# Side-Chain Swaps in a Minibinder Against a Nitroreductase Family Protein

The target was a nitroreductase family deazaflavin-dependent oxidoreductase from a Gammaproteobacteria bacterium.

Target sequence: MHMMISMLTITVTKMKLPEPLFVIINPVMRLVLSSPLHFVASRSLLLMRYRGRRSGIWRTTPLRYVEDGDVFRCFSSRNTQWWRNLEDGAQVTLTVRGKRVDCEAAVVTDQARARALLAAYLEQFPQDAAYHEVSLTPNRQPDPASLERAAANSVVVEARP

Starting binder sequence: DEFDLAEYLEAVSEVGFDPEELQEKLDEFIEEHGGKPTLAQLVDFIDDFLLKESYENPGLNAN

In silico complex, binder last:
């Protein structure tokens, strides 16, 4: 509680919004932008709450996602560890646009499918390409040769309600 | 479908990002935009900061 309150207080106190933004943004939205409540406004990041398979401790990680029907697809590098808790499937709780969704999440194991999903994701979010060591073309699209090399070091997780 | 602020704050506390780092980078971002970033730019900036934590924060990536 103290750390969360301190984080909210520090963020809110220190973030000064420009004057034109004050005209179109109410005080609640300013709090959202400067606080953990930002996830109510975000259209592309979710929080995933998962249980550590060794520790049993619940943890939460922010992730970029792509929504396809009722499936949420999340992406990471194999150098991270959070996805390892989901290799055999696990129950997770997602926070998506301010709503809690209980899901079963699992790593996509088919390499060809994972590569295709990664490509589609980076076409939509080219700013994320560097995390996957994928180069962009001048048109800000993932370079196919770079993507082919990077797919082996990337992870795709699908979460289903 | 109810939003639960307390549950949200608990979930975010488990992420473990450094609030001083976020404030410092946010001040830099606002300055780079002449003190007048748009709402969409602010949301994108915070998204990018938090996403970076998921890839790079060693405390987040323990089993």
């Amino acid at each position: 509680m103290h750390m969360m309150i301190s984080m909210l207080t520090i963020t809110v106190t220190k973030m000064k919004l420009p004057e034109p933004l004050f005209v179109i943004i109410n005080p609640v939205m300013r709090l959202v932008l400067s606080s953990p409540l930002h996830f109510v406004a975000s259209r592309s990041l979710l929080l995933m709450r998962y249980r550590g398979r060794r520790s049993g401790i619940w943890r939460t990680t922010p992730l970029r996602y792509v929504e396809d029907g009722d499936v949420f697809r999340c992406f990471s590098s194999r150098n991270t560890q959070w996805w390892r808790n989901l290799e055999d499937g696990a129950q997770v709780t997602l926070t998506v646009r301010g709503k809690r969704v209980d899901c079963e999440a699992a790593v996509v194991t088919d390499q060809a499918r994972a590569r295709a999903l990664l490509a589609a994701y980076l076409e939509q979010f080219p700013q994320d390409a560097a995390y996957h060591e994928v180069s962009l073309t001048p048109n800000r699209q993932p370079d196919p040769a770079s993507l082919e090399r990077a797919a082996a070091n990337s992870v795709v997780v699908e979460a289903r309600p | 479908d109810e939003f639960d602020l307390a549950e949200y704050l608990e979930a975010v506390s488990e992420v473990g990002f450094d609030p001083e780092e976020l404030q410092e980078k946010l001040d830099e971002f606002i300055e780079e935009h002449g003190g007048k970033p748009t709402l969409a730019q602010l949301v994108d900036f915070i998204d990018d900061f938090l996403l970076k934590e998921s890839y790079e924060n060693p405390g987040l990536n323990a089993n």

All structures and binding effects here were computed, and only experiments could confirm them.

## Candidate 1

Grafting p.Asp47Asn/p.Ser54Glu/p.Glu56Ile onto the starting binder greatly loosened its predicted grip. No reliable pose emerged. In helix 3, Asp47 had hydrogen-bonded to target His38, Ser42 and Ser44, Ser54 had bonded to the backbone of target Pro62, and Glu56 had only grazed the target. Neutralizing Asp47 or crowding position 54 may have been responsible.

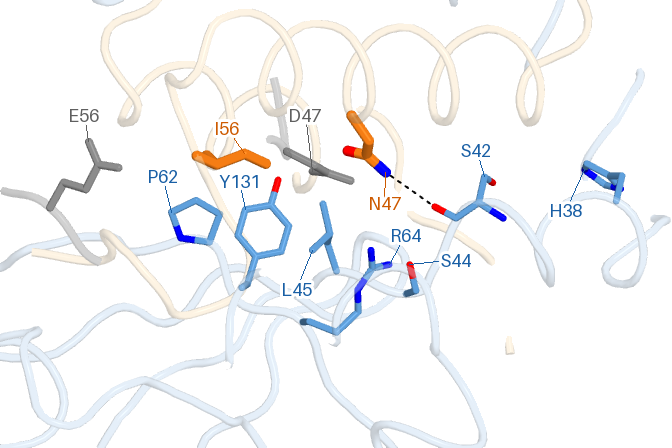
Swaps p.Asp47Asn/p.Glu56Ile with target His38, Ser42, Ser44 and Tyr131, showing old side chains in gray, new ones in orange and target residues in blue. Each close-up shows one of several predicted models, with close polar atoms joined by dashes; a bond that most other predictions lack is treated as absent in the text.

## Candidate 2

The p.Gln23Arg/p.Ala62Asp variant's predicted affinity stayed about level with the current lead, which was retained. Position 23 in helix 2 made no lasting contact either way. In the tail, Asp62 traded alanine's packing on target Arg59 for contacts with Gly52, Arg54 and Ser55, but the pose shifted without net benefit.

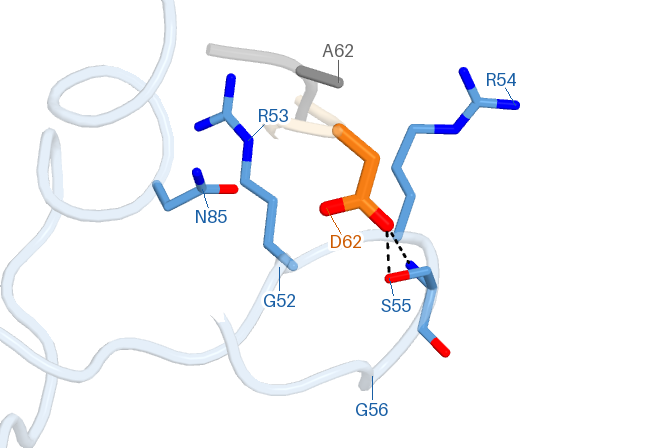
Swap p.Ala62Asp with target Gly52, Arg54 and Ser55, the old binder overlaid on the new pose.

## Candidate 3

Carrying p.Leu22Asn/p.Asp48Gln, the binder was predicted to be far weaker than the current lead. It had no dependable pose. Asp48 in helix 3 had formed a salt bridge with target Arg64, which neutral glutamine cannot make. Leu22 had lacked steady target contacts, though a polar replacement might have disturbed the fold.

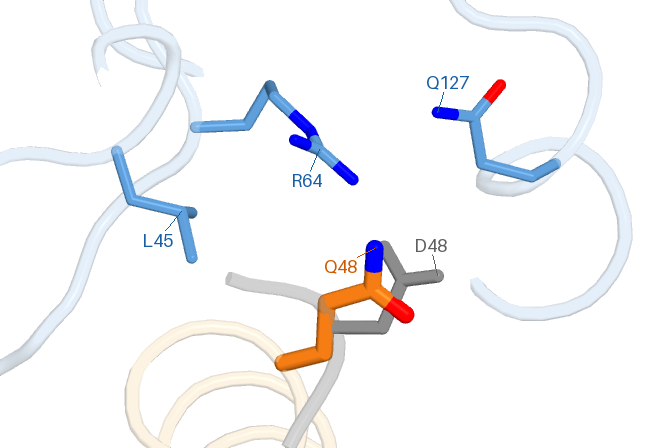
Swap p.Asp48Gln with target Leu45, Arg64 and Gln127.

## Candidate 4

Grafting p.Leu50Trp/p.Asn63Asp onto the current lead improved its predicted grip, and both swaps were carried forward. Trp50 in helix 3 offered a broader surface to leucine's partners, target Phe39 and Pro62. At the C-terminus, Asp63 still engaged target Arg54 and Ser55 and added a salt bridge to Arg59. The pose also shifted, and neither swap could be credited alone.

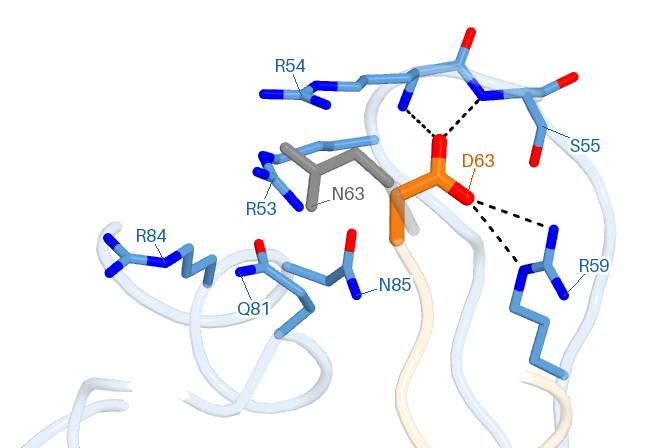
Swap p.Asn63Asp with target Arg53, Arg54, Ser55, Arg59 and Asn85.

## Candidate 5

The p.Phe17Leu/p.Ile30Ala variant's predicted affinity sank below the current lead. Phe17, in a loop, had brushed target Ser34 and Ser35, and Ile30, in helix 2, had brushed target Arg30. Both smaller replacements lost touch, and the shifted pose cost binder Tyr8 its contacts with target Leu37 and Phe39. The original side chains may have braced the binder.

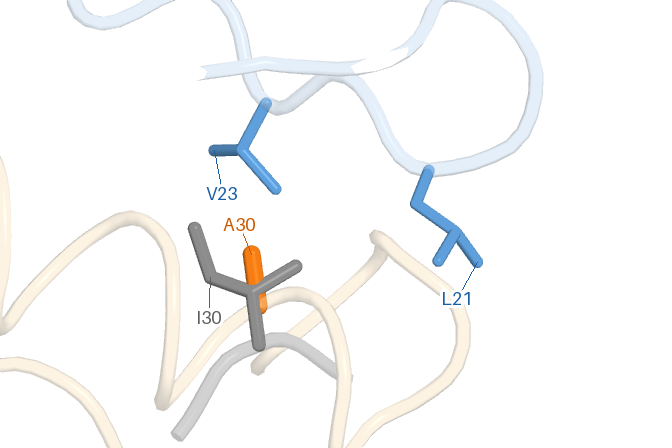
Swap p.Ile30Ala with target Leu21 and Val23, the old binder overlaid on the new pose.

## Candidate 6

Carrying p.Asp47Gln/p.Glu56Met/p.Asp63Tyr, the binder was expected to be much weaker than the current lead. Its placement was too uncertain to interpret. The swaps removed Asp63's salt bridge and again replaced both the hydrogen-bonding Asp47 and the peripheral Glu56. Asp47, a short, charged acceptor suited to the target's histidine and serines, was the likelier common cause.

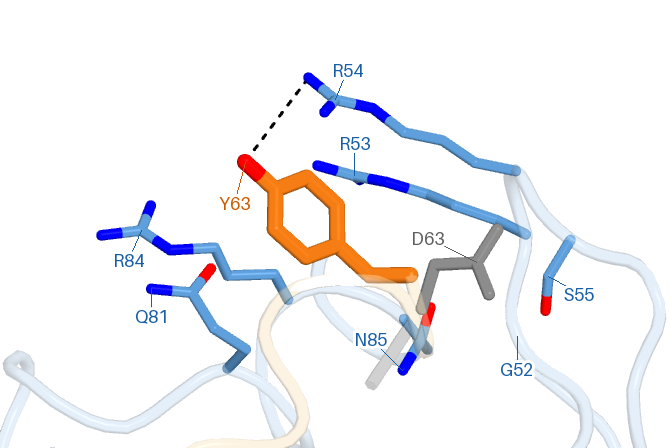
Swap p.Asp63Tyr with target Arg53, Arg54, Ser55 and Asn85.

## Candidate 7

Grafting p.Glu14Asp/p.Leu60Phe onto the current lead tightened its modelled grip, making this the new lead. The shorter loop residue Asp14 preserved the salt bridge to target Arg49. In the tail, Leu60 had packed only against target Pro62, whereas Phe60 covered Thr60, Thr61 and Pro62. A flat ring plausibly suited this strand, although the swaps were not tested separately.

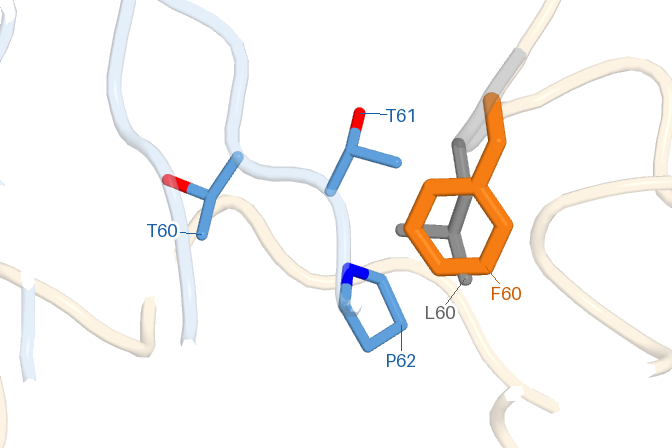
Swap p.Leu60Phe with target Thr60, Thr61 and Pro62.

## Candidate 8

The p.Ala11Gln/p.Val43Ile/p.Asp63Leu variant's computed affinity rose above the current lead, which it replaced. In helix 1, Gln11 exchanged alanine's backbone bond to target Thr60 for a hydrogen bond to Thr95 and packing on Arg100. Ile43, like valine, rested on target His38. Leu63 gave up the Arg59 salt bridge but lay against target Arg54, Gln81 and Arg84 and made backbone bonds to Arg54 and Ser55. Long polar side chains have nonpolar stems, which may have accommodated leucine.

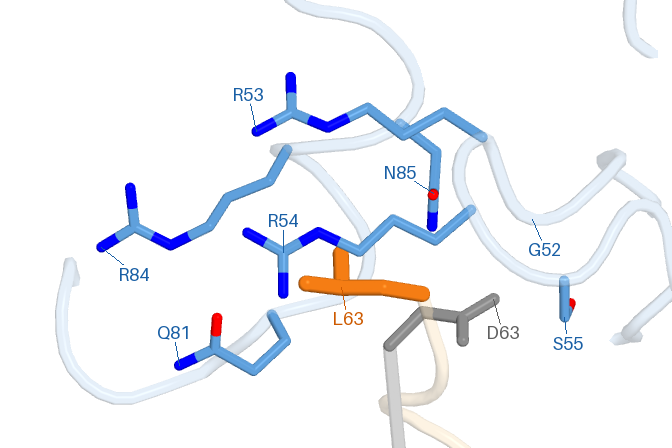
Swap p.Asp63Leu with target Arg54, Ser55, Gln81 and Arg84.

## Candidate 9

Carrying p.Asp1Tyr/p.Tyr55Leu/p.Phe60Tyr, the binder was predicted to be far weaker than the current lead. Tyr1 packed on target Lys99, but Tyr60 retained only glancing contacts. In helix 3, Tyr55 had packed against target Ser76, Thr80 and Tyr131 and hydrogen-bonded to His132. Leucine, lacking the ring and hydroxyl, reached only Tyr131.

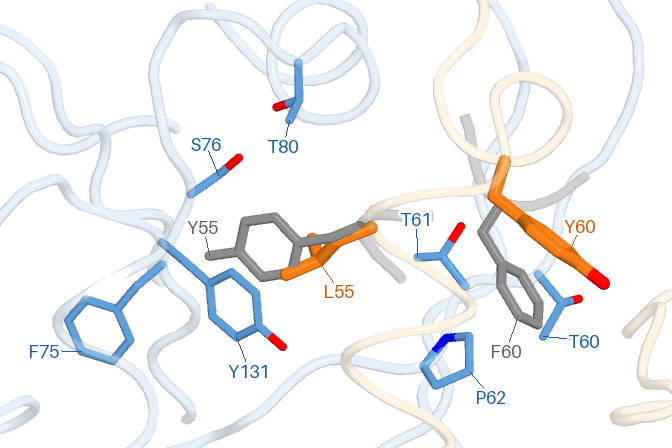
Swaps p.Phe60Tyr/p.Tyr55Leu with target Thr60, Thr61, Pro62, Ser76, Thr80 and Tyr131.

## Candidate 10

Grafting p.Asp1Glu/p.Asn61Tyr onto the current lead loosened its predicted grip. Position 1 still only skimmed target Lys99. Asn61 had packed on target Thr80 and Gln81 and bonded to the backbones of Gln81 and Trp82, whereas tyrosine merely leaned on Trp82. Binder Phe60 also lost contacts, suggesting that the small amide had helped pin the tail.

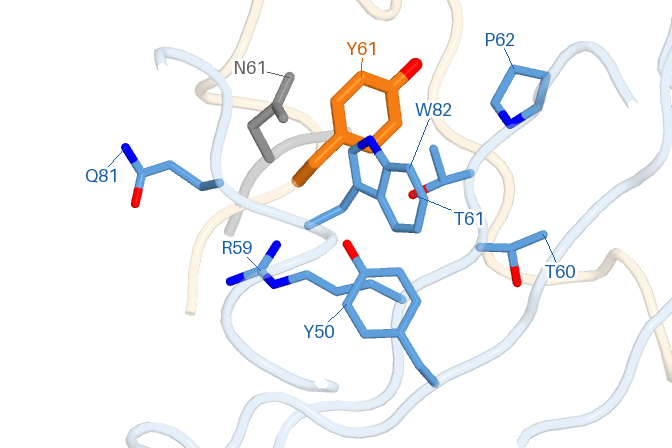
Swap p.Asn61Tyr with target Thr60, Thr61, Gln81 and Trp82.

## Candidate 11

The p.Phe3Trp/p.Ile30Leu variant's modelled affinity fell far below the current lead. Near the N-terminus, Trp3 kept phenylalanine's contact with target Val40 and added Gly98, while Leu30 just reached target Arg30. Binder Gln23 and Phe60 lost some contacts, but these changes did not explain so large a drop.

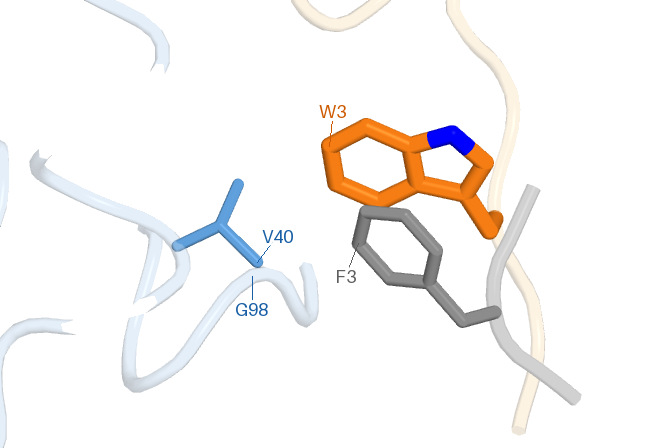
Swap p.Phe3Trp with target Val40 and Gly98.

## Candidate 12

Carrying p.Leu26Met/p.Asp27Lys/p.Phe60Ile, the binder was expected to be weaker than the current lead. In helix 2, Met26 packed more fully on target Leu33 and added Ser34, but reversing the charge at 27 removed a salt bridge to target Arg30. Branched Ile60 reached target Trp82 while losing Thr60 and Pro62. Either loss could have outweighed the gains.

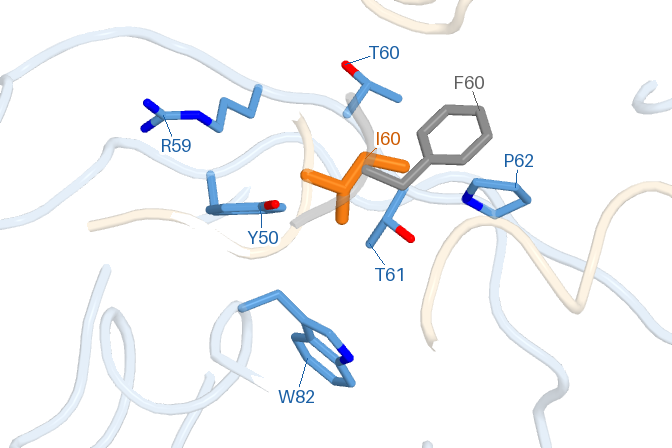
Swap p.Phe60Ile with target Thr60, Thr61, Pro62 and Trp82.

## Candidate 13

Grafting p.Asp1Glu/p.Ala62Val onto the current lead left its predicted grip essentially unchanged, and neither swap was kept. Glu1 now formed a salt bridge with target Lys99. Val62 preserved alanine's contacts with target Arg59 and Asn85 and added a backbone bond to Tyr50. The apparent tolerance of Glu1 pointed to Tyr61 as the liability in candidate 10.

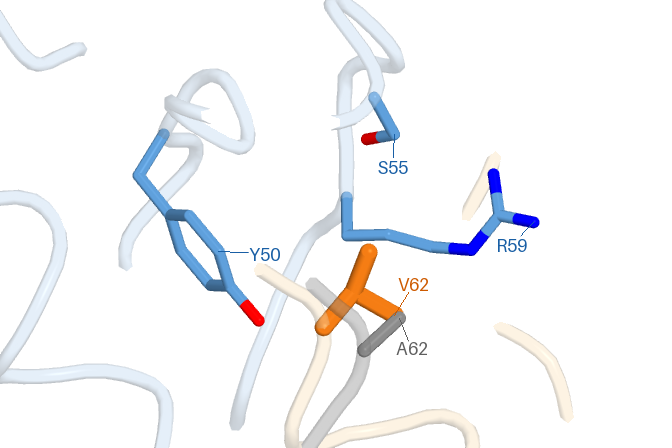
Swap p.Ala62Val with target Tyr50, Ser55 and Arg59.

## Candidate 14

The p.Tyr8Phe/p.Phe60Tyr variant's computed affinity roughly matched the current lead, which stayed in place. In helix 1, Phe8 lost tyrosine's hydrogen bond to the target Pro36 backbone but still packed on Pro36, Leu37, Val40, Thr95 and Gly98. Tyr60 reproduced phenylalanine's contacts, so it was unlikely to explain candidate 9 alone. At both positions, the ring seemed to matter more than the hydroxyl.

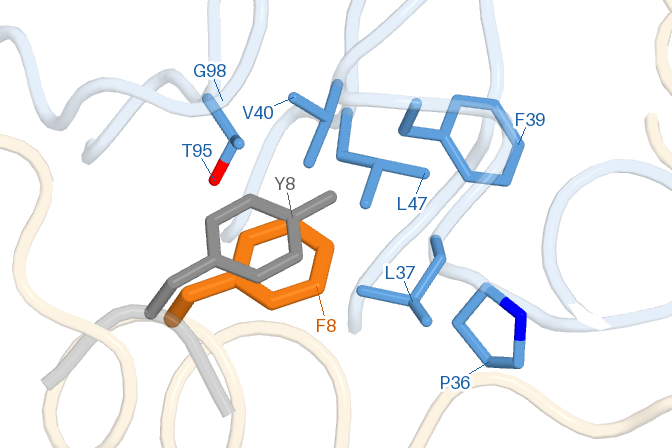
Swap p.Tyr8Phe with target Pro36, Leu37, Val40, Thr95 and Gly98.

## Candidate 15

Carrying p.Ile46Leu/p.Asp48Asn/p.Leu63Asp, the binder was predicted to be much weaker than the current lead. The pose shifted, Leu46 lost isoleucine's packing on target Leu33 and His38, and Asn48 lost the salt bridge to target Arg64. Asp63 regained its bridge to target Arg59. Since Asp63 had served in earlier leads, the two helix 3 swaps were likelier causes.

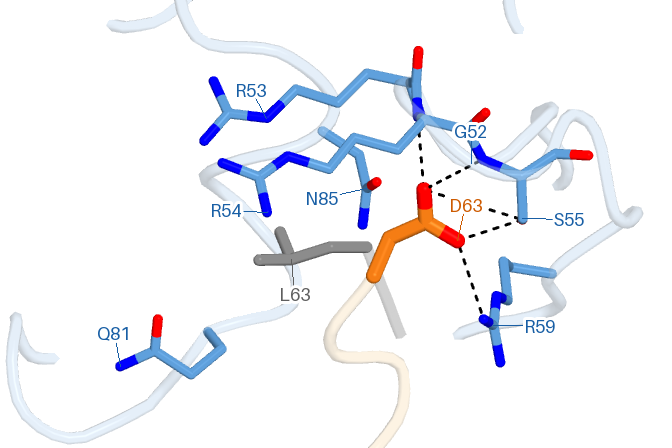
Swap p.Leu63Asp with target Gly52, Arg54, Ser55 and Arg59.

## Candidate 16

Grafting p.Asp27Ala/p.Leu63Thr onto the current lead weakened its modelled grip. Ala27 could not pair with target Arg30. The smaller Thr63 made backbone bonds but lacked leucine's packing on target Arg54, Gln81 and Arg84. The pose shifted too, so neither loss could be singled out.

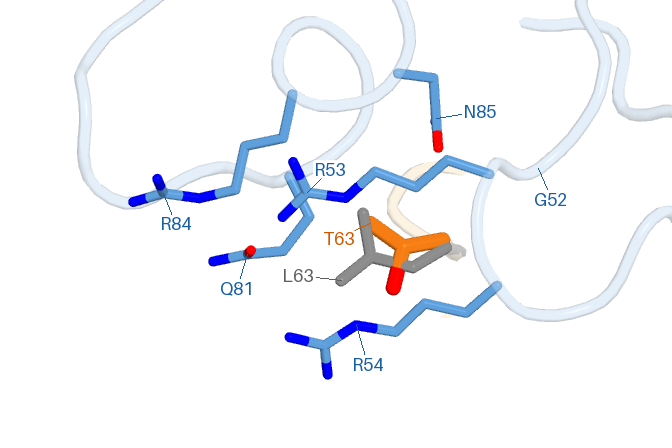
Swap p.Leu63Thr with target Arg53, Arg54, Gln81 and Arg84, alongside Gly52 and Asn85.

## Candidate 17

The p.Leu42Ile/p.Tyr55Leu variant's predicted affinity dropped below the current lead. Position 42 in helix 3 only grazed target Leu33 with either side chain. As in candidate 9, Leu55 kept target Tyr131 but lost Ser76, Thr80 and the His132 hydrogen bond, suggesting that this site needed tyrosine's reach and polar tip.

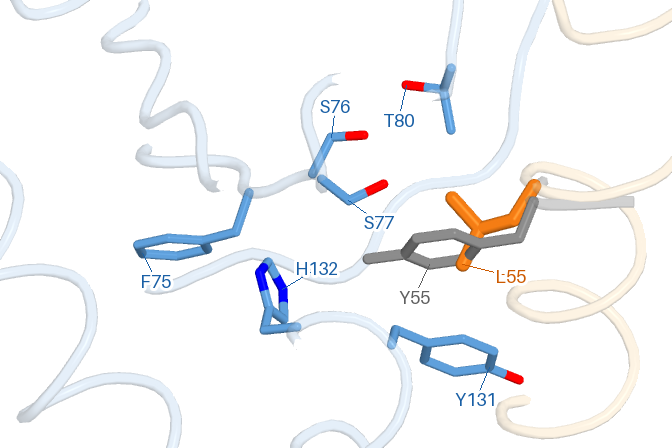
Swap p.Tyr55Leu with target Ser76, Thr80, Tyr131 and His132.

## What the Predictions Favored

Candidate 8 was the best design, with a confidently modelled interface and far stronger predicted binding than the start. It carried p.Ala11Gln/p.Glu14Asp/p.Val43Ile/p.Leu50Trp/p.Leu60Phe/p.Asn63Leu.

Final binder sequence: DEFDLAEYLEQVSDVGFDPEELQEKLDEFIEEHGGKPTLAQLIDFIDDFWLKESYENPGFNAL

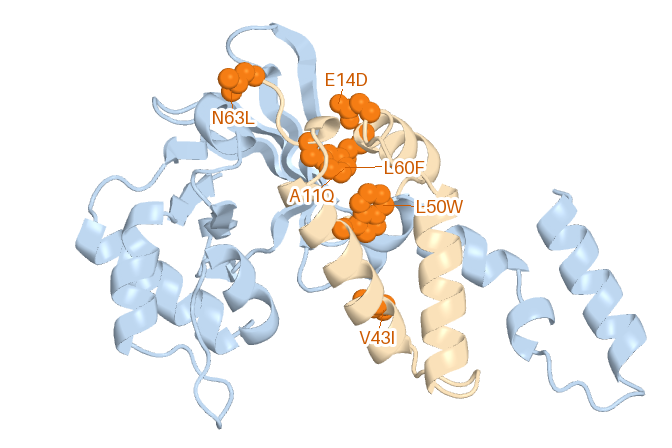
The final complex, with the target pale blue, the binder pale orange and side chains differing from the start as orange spheres.

Because swaps came in groups, the preferences at single positions remained inferences. The predictions favored acidic binder residues at four sites: Asp47 against target His38, Ser42 and Ser44, Asp48 against Arg64, Asp27 against Arg30, and Asp14 against Arg49.

They also favored aromatic rings: Tyr or Phe at 8 beside target Pro36 and Val40, Trp50 on Phe39 and Pro62, Tyr55 by Tyr131 and His132, and Phe or Tyr at 60 along Thr60 to Pro62. Binder Gln11 supplied a hydrogen bond to target Thr95, and Ile43 and Ile46 packed on His38. The tail fared best with a small amide at 61 for the target backbone at Gln81 and Trp82, and leucine at 63 against Arg54, Gln81 and Arg84.

The predictions argued against neutralizing the aspartates at 27, 47 or 48, replacing the rings at 55 or 60 with aliphatic side chains, or adding bulk at 61. Extra contacts at positions 1, 3 and 62 brought no evident benefit.